The target was a helix-turn-helix domain from the bacterium *Frankia*, a member of a fold family best known for binding DNA. The binder was a nanobody, a single antibody domain that grips mainly through three loops, CDR1, CDR2 and CDR3. Every structure and every binding effect described here was computed, not measured in a laboratory. Residues are numbered sequentially along each chain shown, not by an antibody scheme.

Target sequence: MSDDEMLRTSELSRLIKVPVGTLRQWRHRGFGPLGFRVGGTVVYRRSEVDRWLAEQERAERERAPYCAGRASA

Starting nanobody sequence: QVQLVESGGGLVQAGGSLRLSCAASGFTDDIIVMRWYRQAPGKEREWVAAIYVGTGSTYYADSVKGRFTISRDNAKNTVYLQMNSLKPEDTAVYYCNVLTISPSLRFSGYWGQGTQVTVSA

Modelled complex:
């Protein structure tokens, strides 16, 4: 059986240093890692958090190519 | 000035061990996670291990679980990769990577220059 680590909003907040209120606001607006409900609780797969963080890093590099350092080979 | 300096690479025989270090300095934003990646000749760069600064949680790629250990010096922003039971397929340039978050909640990634690890049969 494949197990992915599940994070509640408070656990995600501690992991990536984003306030709980901000994470809730992001979810409301459709921004941030995709969460889903298990019963009455919102949870996030750690794999989705990793994917989303990688996307943020890539997007930041593309936003300012002249001001960003060269990507490593 | 942000700097990431890797060290500890070298040539080792299969079954041997190496300890890589990455010293992080000059960061003004909060560090979220410190990571190791590697890139073998002719292959894409791949993630190896991560340590989250706030929780101490560690994560590993399947190919290295049980053989590699990531750790961090709490007094300094230095991350280590203890590599045991090395195999020729571990041969690669190993890169340190740091992800930060600003007070305005922007994420930025930083890369070191890399250190060569060569494992001979």
């Amino acid at each position: 059986m494949s197990d992915d680590e599940m994070l509640r909003t408070s656990e995600l907040s501690r992991l990536i240093k984003v306030p709980v209120g901000t994470l809730r606001q992001w979810r409301h607006r459709g921004f941030g890692p995709l969460g889903f409900r298990v019963g009455g609780t919102v949870v996030y797969r750690r794999s989705e958090v990793d994917r989303w963080l990688a996307e943020q890093e890539r997007a930041e590099r593309e936003r300012a190519p002249y001001c960003a350092g060269r990507a490593s080979a | 000035q942000v700097q990431l300096v890797e060290s500890g690479g070298g040539l080792v025989q299969a079954g041997g061990s190496l300890r890589l270090s990455c010293a992080a300095s000059g960061f003004t934003d909060d560090i979220i996670v410190m990571r190791w990646y590697r890139q073998a000749p002719g292959k894409e760069r791949e993630w190896v291990a991560a340590i989250y600064v706030g929780t101490g949680s560690t994560y590993y790629a399947d190919s290295v679980k049980g053989r590699f250990t990531i750790s961090r010096d709490n007094a300094k922003n230095t991350v280590y990769l203890q590599m045991n039971s090395l195999k020729p397929e571990d041969t690669a340039v190993y890169y340190c990577n740091v992800l930060t978050i600003s007070p305005s909640l922007r994420f930025s990634g930083y890369w070191g220059q890399g250190t060569q690890v060569t494992v001979s049969a």

In the starting model, the nanobody lay across several of the target's helices and a nearby loop. From CDR1, Asp30 and Ile31 met the target's Lys17, Ile32 rested on its Ile16, and Arg35 formed a salt bridge with its Glu57. From CDR2, Tyr52 and Thr55 covered the target's Leu15, while Tyr59 reached its Glu5 and Arg46. CDR3 supplied the rest: Asn97 hydrogen-bonded to the target's Glu57, Leu99 sat against its Leu53 and Glu57, Leu105 against its Thr22 and Trp26, and Phe107 against its Trp52, Leu53 and Gln56. Arg106 paired with the target's Glu60, though near the like charge of its Arg63. This was the first running best.

## Leu99 to Trp

The first mutation replaced CDR3 Leu99 with Trp. The mutant was a far poorer predicted binder, so Leu99 stayed. Leu99 had lain against the target's Leu53 and the carbon chain of Glu57. With Trp, the model found no placement it could trust, so there were no new contacts to compare. The likeliest reason is size: the bulky indole may not fit where Leu did.

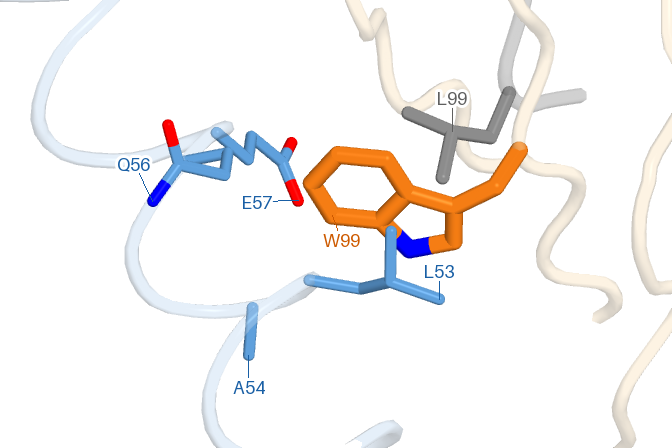
Leu99 to Trp on the nanobody, with the old side chain in gray, the new one in orange, and the target's Leu53, Ala54, Gln56 and Glu57 in blue. Each close-up shows one of several predicted models, with close polar atoms joined by dashes; some don't hold up in repeat predictions, and the text doesn't count them.

## Leu105 to Tyr with Gly109 to Ser

Two CDR3 mutations came together: Leu105 to Tyr and Gly109 to Ser. Predicted affinity was higher, and the pair entered the running best. Leu105 had touched the target's Thr22 and Trp26; Tyr105 kept both and added Pro19. Gly109 had made only marginal contact with the target's Glu57, whereas Ser109 hydrogen-bonded to it, as Asn97 ceased to do. An aromatic ring plausibly suits the surface formed by Pro19 and Trp26, but the two mutations were not tested apart, so neither can claim the gain.

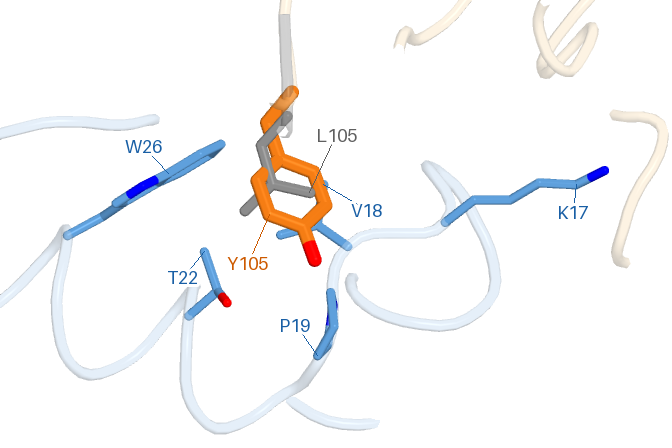
Leu105 to Tyr on the nanobody, near the target's Lys17, Val18, Pro19, Thr22 and Trp26.

## Ile32 to Phe

In CDR1, Ile32 became Phe. This was a far poorer predicted binder, and Ile32 was kept. Ile32 had rested on the target's Ile16 and Lys17; Phe32 held both and also reached Leu53. Elsewhere, though, Leu99 lost its contact with that same Leu53, and the backbone hydrogen bond from Ile31 to Lys17 disappeared. New hydrogen bonds from Tyr52 and Tyr59 to the target's Arg46 did not make up for this. The larger ring probably crowded its neighbors.

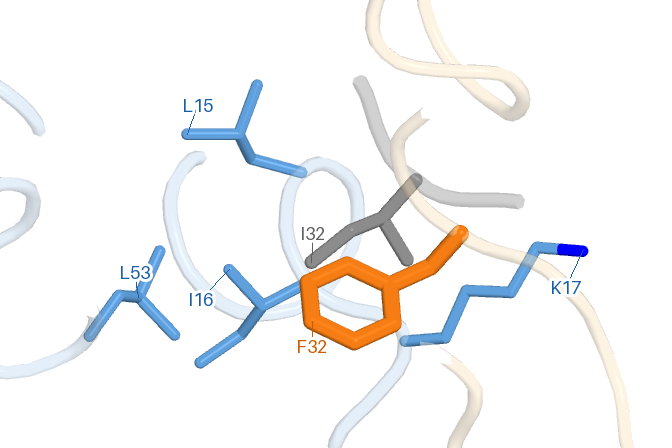
Ile32 to Phe on the nanobody, beside the target's Leu15, Ile16, Lys17 and Leu53.

## Tyr105 to Leu with Tyr110 to Gly

This mutant returned CDR3 position 105 to Leu and changed Tyr110 to Gly. It was a poorer predicted binder than the running best, which kept both tyrosines. Leu105 held on to the target's Thr22 but lost Pro19 and Trp26. Tyr110 had only grazed the target's Arg70 and Ala71, and Gly110 did little more at Cys67. The whole binding pose also shifted, so the result cannot be pinned on either mutation, though losing the aromatic contact at 105 is a reasonable suspect.

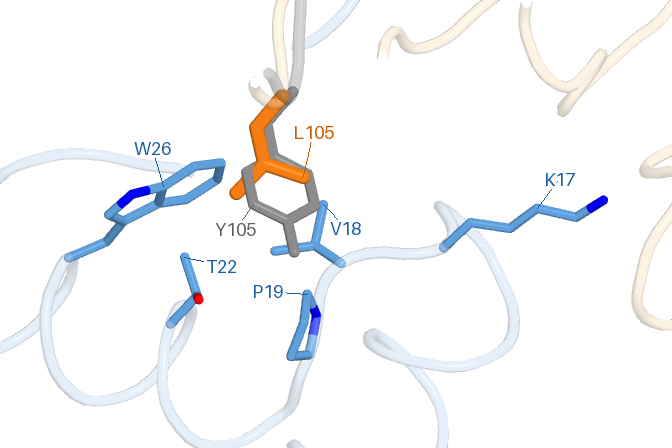
Tyr105 to Leu on the nanobody, near the target's Lys17, Val18, Pro19, Thr22 and Trp26.

## Ser108 to Thr

Next, CDR3 Ser108 became Thr, a gain of one methyl group. Predicted affinity rose, and Thr108 joined the running best. Locally little changed: both side chains made only slight contact with the target's Glu60. The visible differences lay in CDR2, where Tyr52 and Tyr59 now hydrogen-bonded to the target's Arg46. How a mutation at 108 would bring that about is not evident from the contacts.

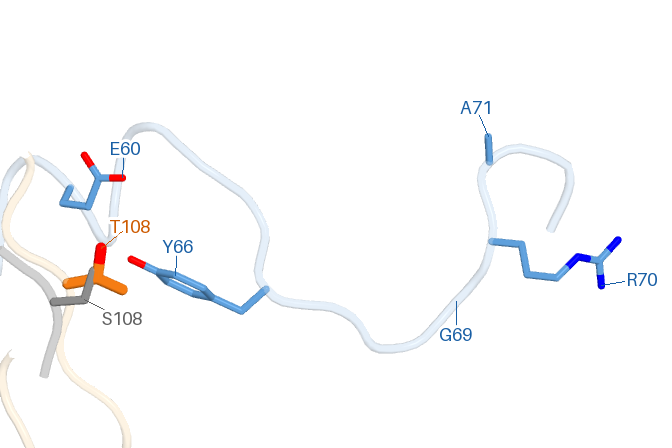
Ser108 to Thr on the nanobody, near the target's Glu60, Tyr66, Gly69, Arg70 and Ala71.

## Leu99 to Tyr

Position 99 was mutated again, this time from Leu to Tyr. The outcome was a far poorer predicted binder, and Leu99 remained. As with Trp, the model offered no reliable placement, leaving the lost Leu contacts with the target's Leu53 and Glu57 without a defined replacement. Tyr is smaller than Trp but still larger than Leu and more polar, and either trait could be unwelcome here.

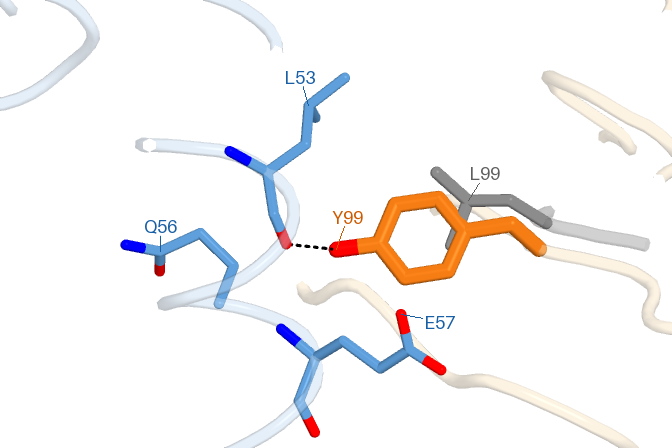
Leu99 to Tyr on the nanobody, near the target's Leu53, Gln56 and Glu57.

## Ile32 to Val

At CDR1 position 32, Ile was now shortened to Val. The mutant was a better predicted binder and became the running best. Val32 still rested on the target's Ile16. Around it, Asp30 gained a salt bridge with the target's Lys17 and Ile101 came to lie against that same lysine, while Tyr105 gave up a contact with Val18. Set beside the failure of Phe, this suggests that a compact nonpolar side chain suits the spot.

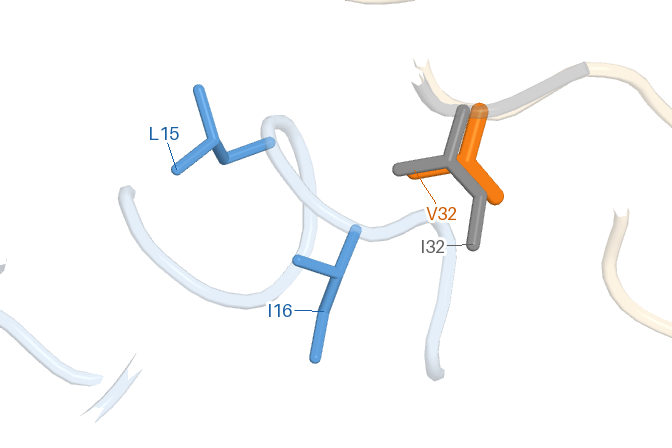
Ile32 to Val on the nanobody, beside the target's Leu15 and Ile16.

## Ile101 to Val

The same shortening was applied in CDR3, Ile101 to Val. Predicted affinity was essentially unchanged, and Ile101 was retained. Val101 touched the target's Lys17 more lightly. Asp30 lost its salt bridge with that lysine and Ser109 its hydrogen bond to Glu57, while Tyr105 regained Val18 and Phe107 reached Ile16. These gains and losses may have roughly offset one another.

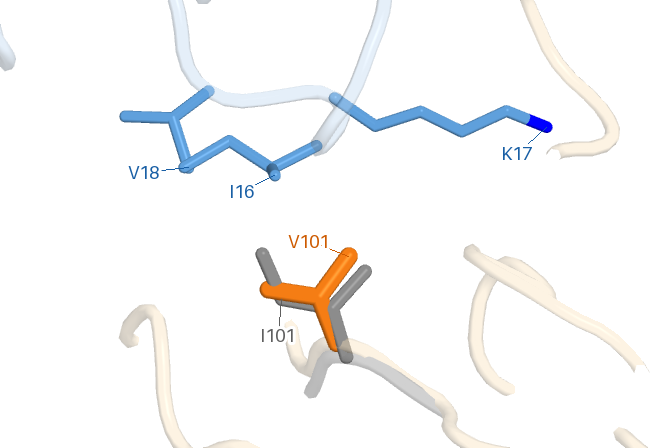
Ile101 to Val on the nanobody, near the target's Ile16, Lys17 and Val18.

## Val32 to Met with Leu99 to Asn

This mutant paired a CDR1 mutation, Val32 to Met, with a CDR3 mutation, Leu99 to Asn. It was a far poorer predicted binder, and the running best stood. Val32 had covered the target's Ile16, and Leu99 its Leu53 and Glu57; neither replacement was placed with any certainty. Polar Asn is a poor substitute for Leu against Leu53, but Met may have contributed too, and the pair cannot be separated.

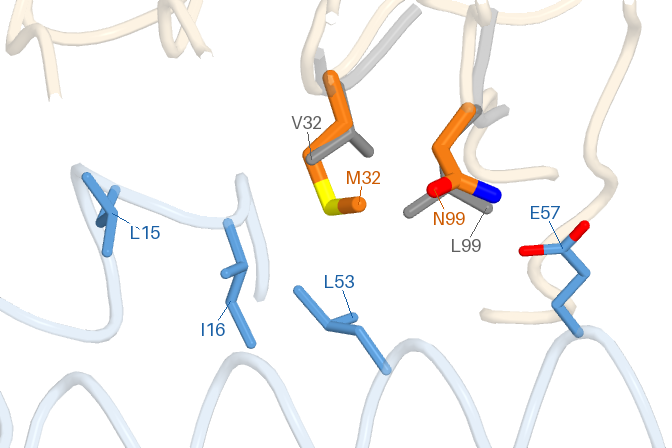
Val32 to Met and Leu99 to Asn on the nanobody, near the target's Leu15, Ile16, Leu53 and Glu57.

## Tyr52 to Met

CDR2 Tyr52 was replaced by Met. Predicted affinity was far lower, and Tyr52 stayed. The tyrosine had done two jobs, covering the target's Leu15 and hydrogen-bonding to its Arg46. Met is nonpolar and flexible; it could in principle cover Leu15 but lacks the hydroxyl for the second task. The model gave it no dependable position.

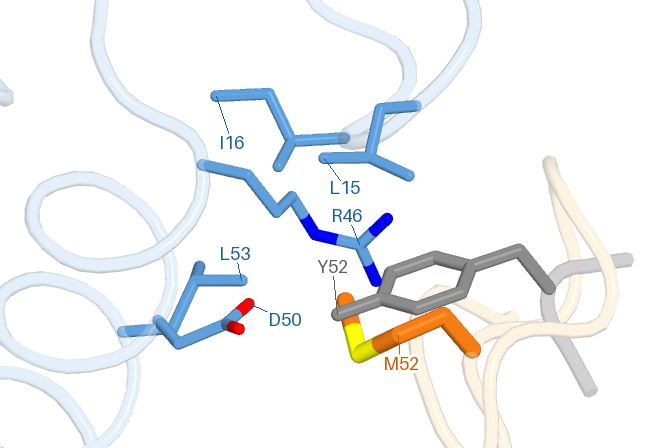
Tyr52 to Met on the nanobody, near the target's Leu15, Ile16, Arg46, Asp50 and Leu53.

## Pro103 to Ser

In CDR3, Pro103 became Ser. The mutant was level with the running best in predicted binding, and Pro103 was kept. Neither residue made a lasting contact with the target, which fits the lack of effect. Phe107 picked up a contact with the target's Ile16, with no clear benefit.

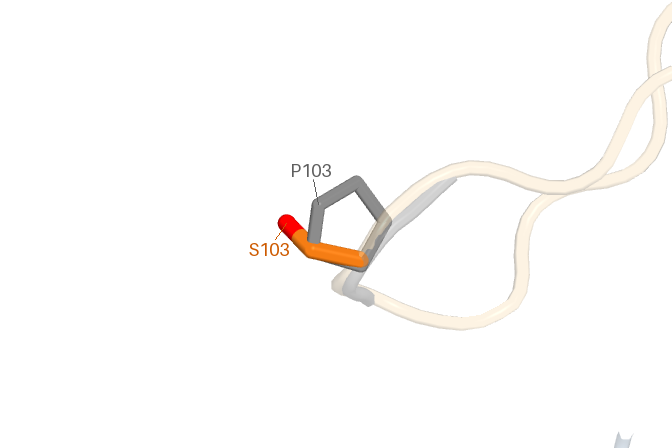
Pro103 to Ser on the nanobody, with no target residue close enough to be drawn.

## Tyr105 to Thr with Thr108 to Gln

Two CDR3 mutations were combined: Tyr105 to Thr and Thr108 to Gln. Together they made a poorer predicted binder, and the running best was unchanged. Thr105 kept the target's Trp26 but lost Pro19 and Thr22, while Gln108 lay against Glu60 much as Thr108 had. The shrunken contact at 105 is the more visible loss, though the pairing leaves the cause open.

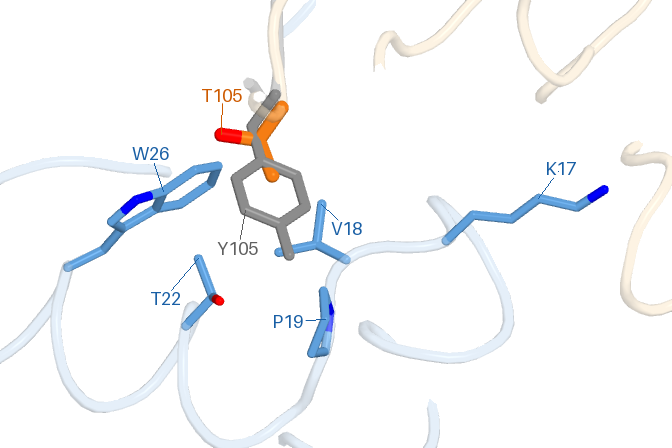
Tyr105 to Thr on the nanobody, near the target's Lys17, Val18, Pro19, Thr22 and Trp26.

## Leu99 to Arg

Leu99 was mutated to Arg, placing a positive charge near the target's acidic Glu57. It proved a far poorer predicted binder, and Leu99 was kept. On paper the local contacts looked good: Arg99 still met Leu53 and Glu57, and added a salt bridge with the latter. Asp30, however, lost its salt bridge with the target's Lys17. That loss seems too small to explain the size of the drop; the cost of burying a charge beside Leu53 may also have counted.

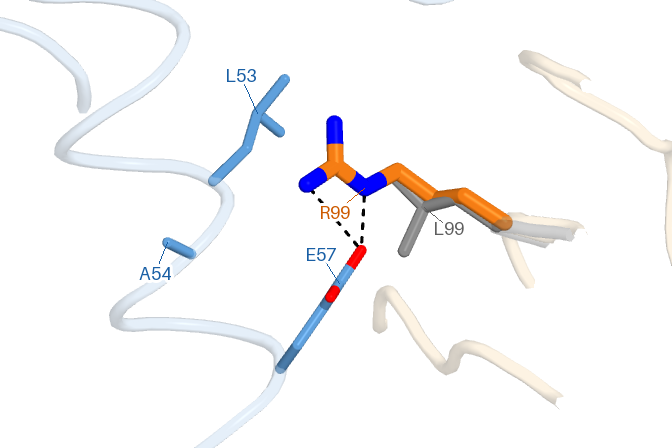
Leu99 to Arg on the nanobody, near the target's Leu53, Ala54 and Glu57.

## Ser57 to Leu with Tyr59 to Trp

Both mutations fell in CDR2: Ser57 to Leu and Tyr59 to Trp. The double mutant was a poorer predicted binder, so neither was carried forward. Leu57 brushed the target's Leu15 no more firmly than Ser57 had. Trp59 kept the hydrogen bond to Glu5 and spread over Leu15, Arg46 and Asp50, yet Asp30 again lost its salt bridge with Lys17. The contacts do not settle which mutation did the harm.

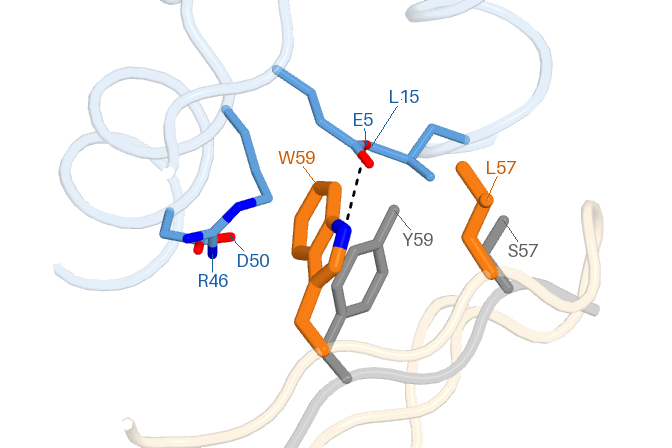
Tyr59 to Trp and Ser57 to Leu on the nanobody, near the target's Glu5, Leu15, Arg46 and Asp50.

## Ile31 to Leu

CDR1 Ile31 became Leu, an isomer of the same size. Predicted affinity was about the same, and Ile31 remained. The residue's link to the target's Lys17 was a hydrogen bond from its backbone, which Leu31 preserved, so a neutral result is unsurprising.

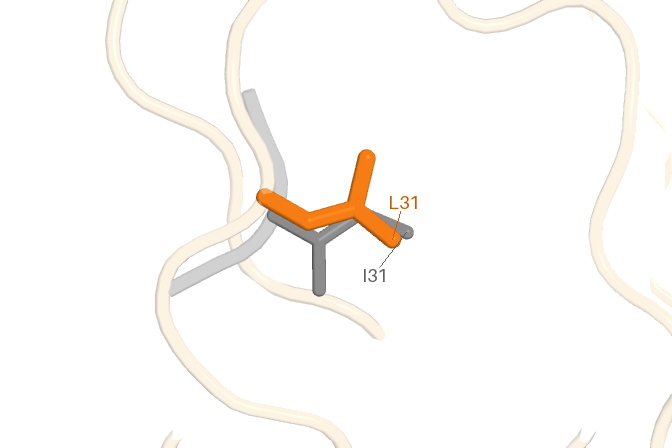
Ile31 to Leu on the nanobody, with no target residue close enough to be drawn.

## Ile101 to Tyr

Finally, CDR3 Ile101 was changed to Tyr. The mutant was a far poorer predicted binder, and Ile101 stayed. Tyr101 left the target's Lys17 for Val18 and Trp26, next to the area served by Tyr105, which lost its contact with Pro19. A second large ring probably competed for that space.

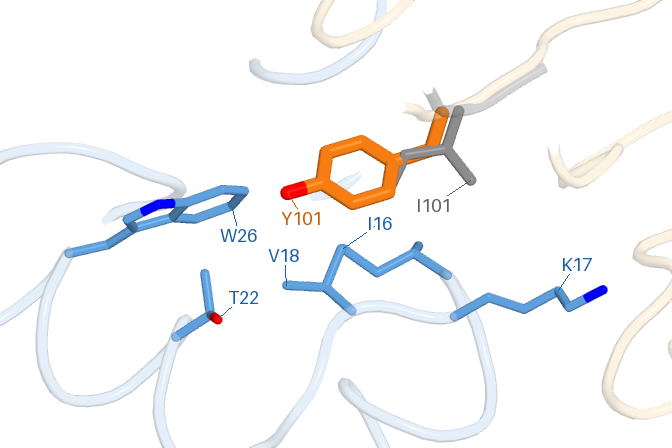
Ile101 to Tyr on the nanobody, near the target's Ile16, Lys17, Val18, Thr22 and Trp26.

## The final design

The last running best was the overall best. It differed from the start by Ile32 to Val, Leu105 to Tyr, Ser108 to Thr and Gly109 to Ser, and its predicted affinity was far higher than that of the starting design.

Final nanobody sequence: QVQLVESGGGLVQAGGSLRLSCAASGFTDDIVVMRWYRQAPGKEREWVAAIYVGTGSTYYADSVKGRFTISRDNAKNTVYLQMNSLKPEDTAVYYCNVLTISPSYRFTSYWGQGTQVTVSA

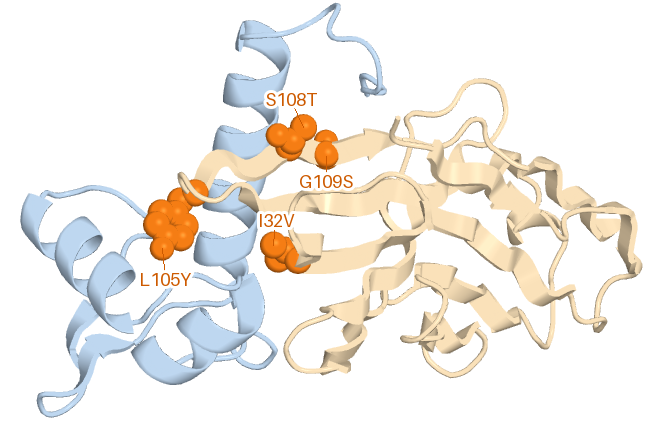
The whole final complex, with the target in pale blue, the nanobody in pale orange, and the side chains that differ from the start as orange spheres.

## What this target wants from a binder

The predictions favor a nonpolar side chain of Leu's size at binder position 99, against the target's Leu53 and Glu57. Trp, Tyr and Arg each failed badly there alone, and Asn did so alongside another mutation. Even a new salt bridge did not rescue Arg.

Position 32, over the target's Ile16, favors a small branched nonpolar residue: Val surpassed Ile, and Phe was far worse. Position 52 calls for Tyr, which covers Leu15 and can hydrogen-bond to the target's polar residues; Met was no substitute.

At position 105, Tyr looks best suited to the target's Pro19, Thr22 and Trp26, but every test there came with a second mutation, so this remains probable rather than proven. The same caution applies to Ser109 and its hydrogen bond to Glu57, and to keeping Tyr at 59. Thr108 helped on its own, for reasons the contacts leave unclear.

Positions 31 and 103 tolerated the one modest change each received, and 101 accepted Val but not bulky Tyr. The binder's Arg35 and Arg106, paired with the target's Glu57 and Glu60, were never varied, so their worth is inferred from charge alone. Above all, the predictions advise against adding bulk where the fit is already close, and against judging a mutation by its new contacts alone.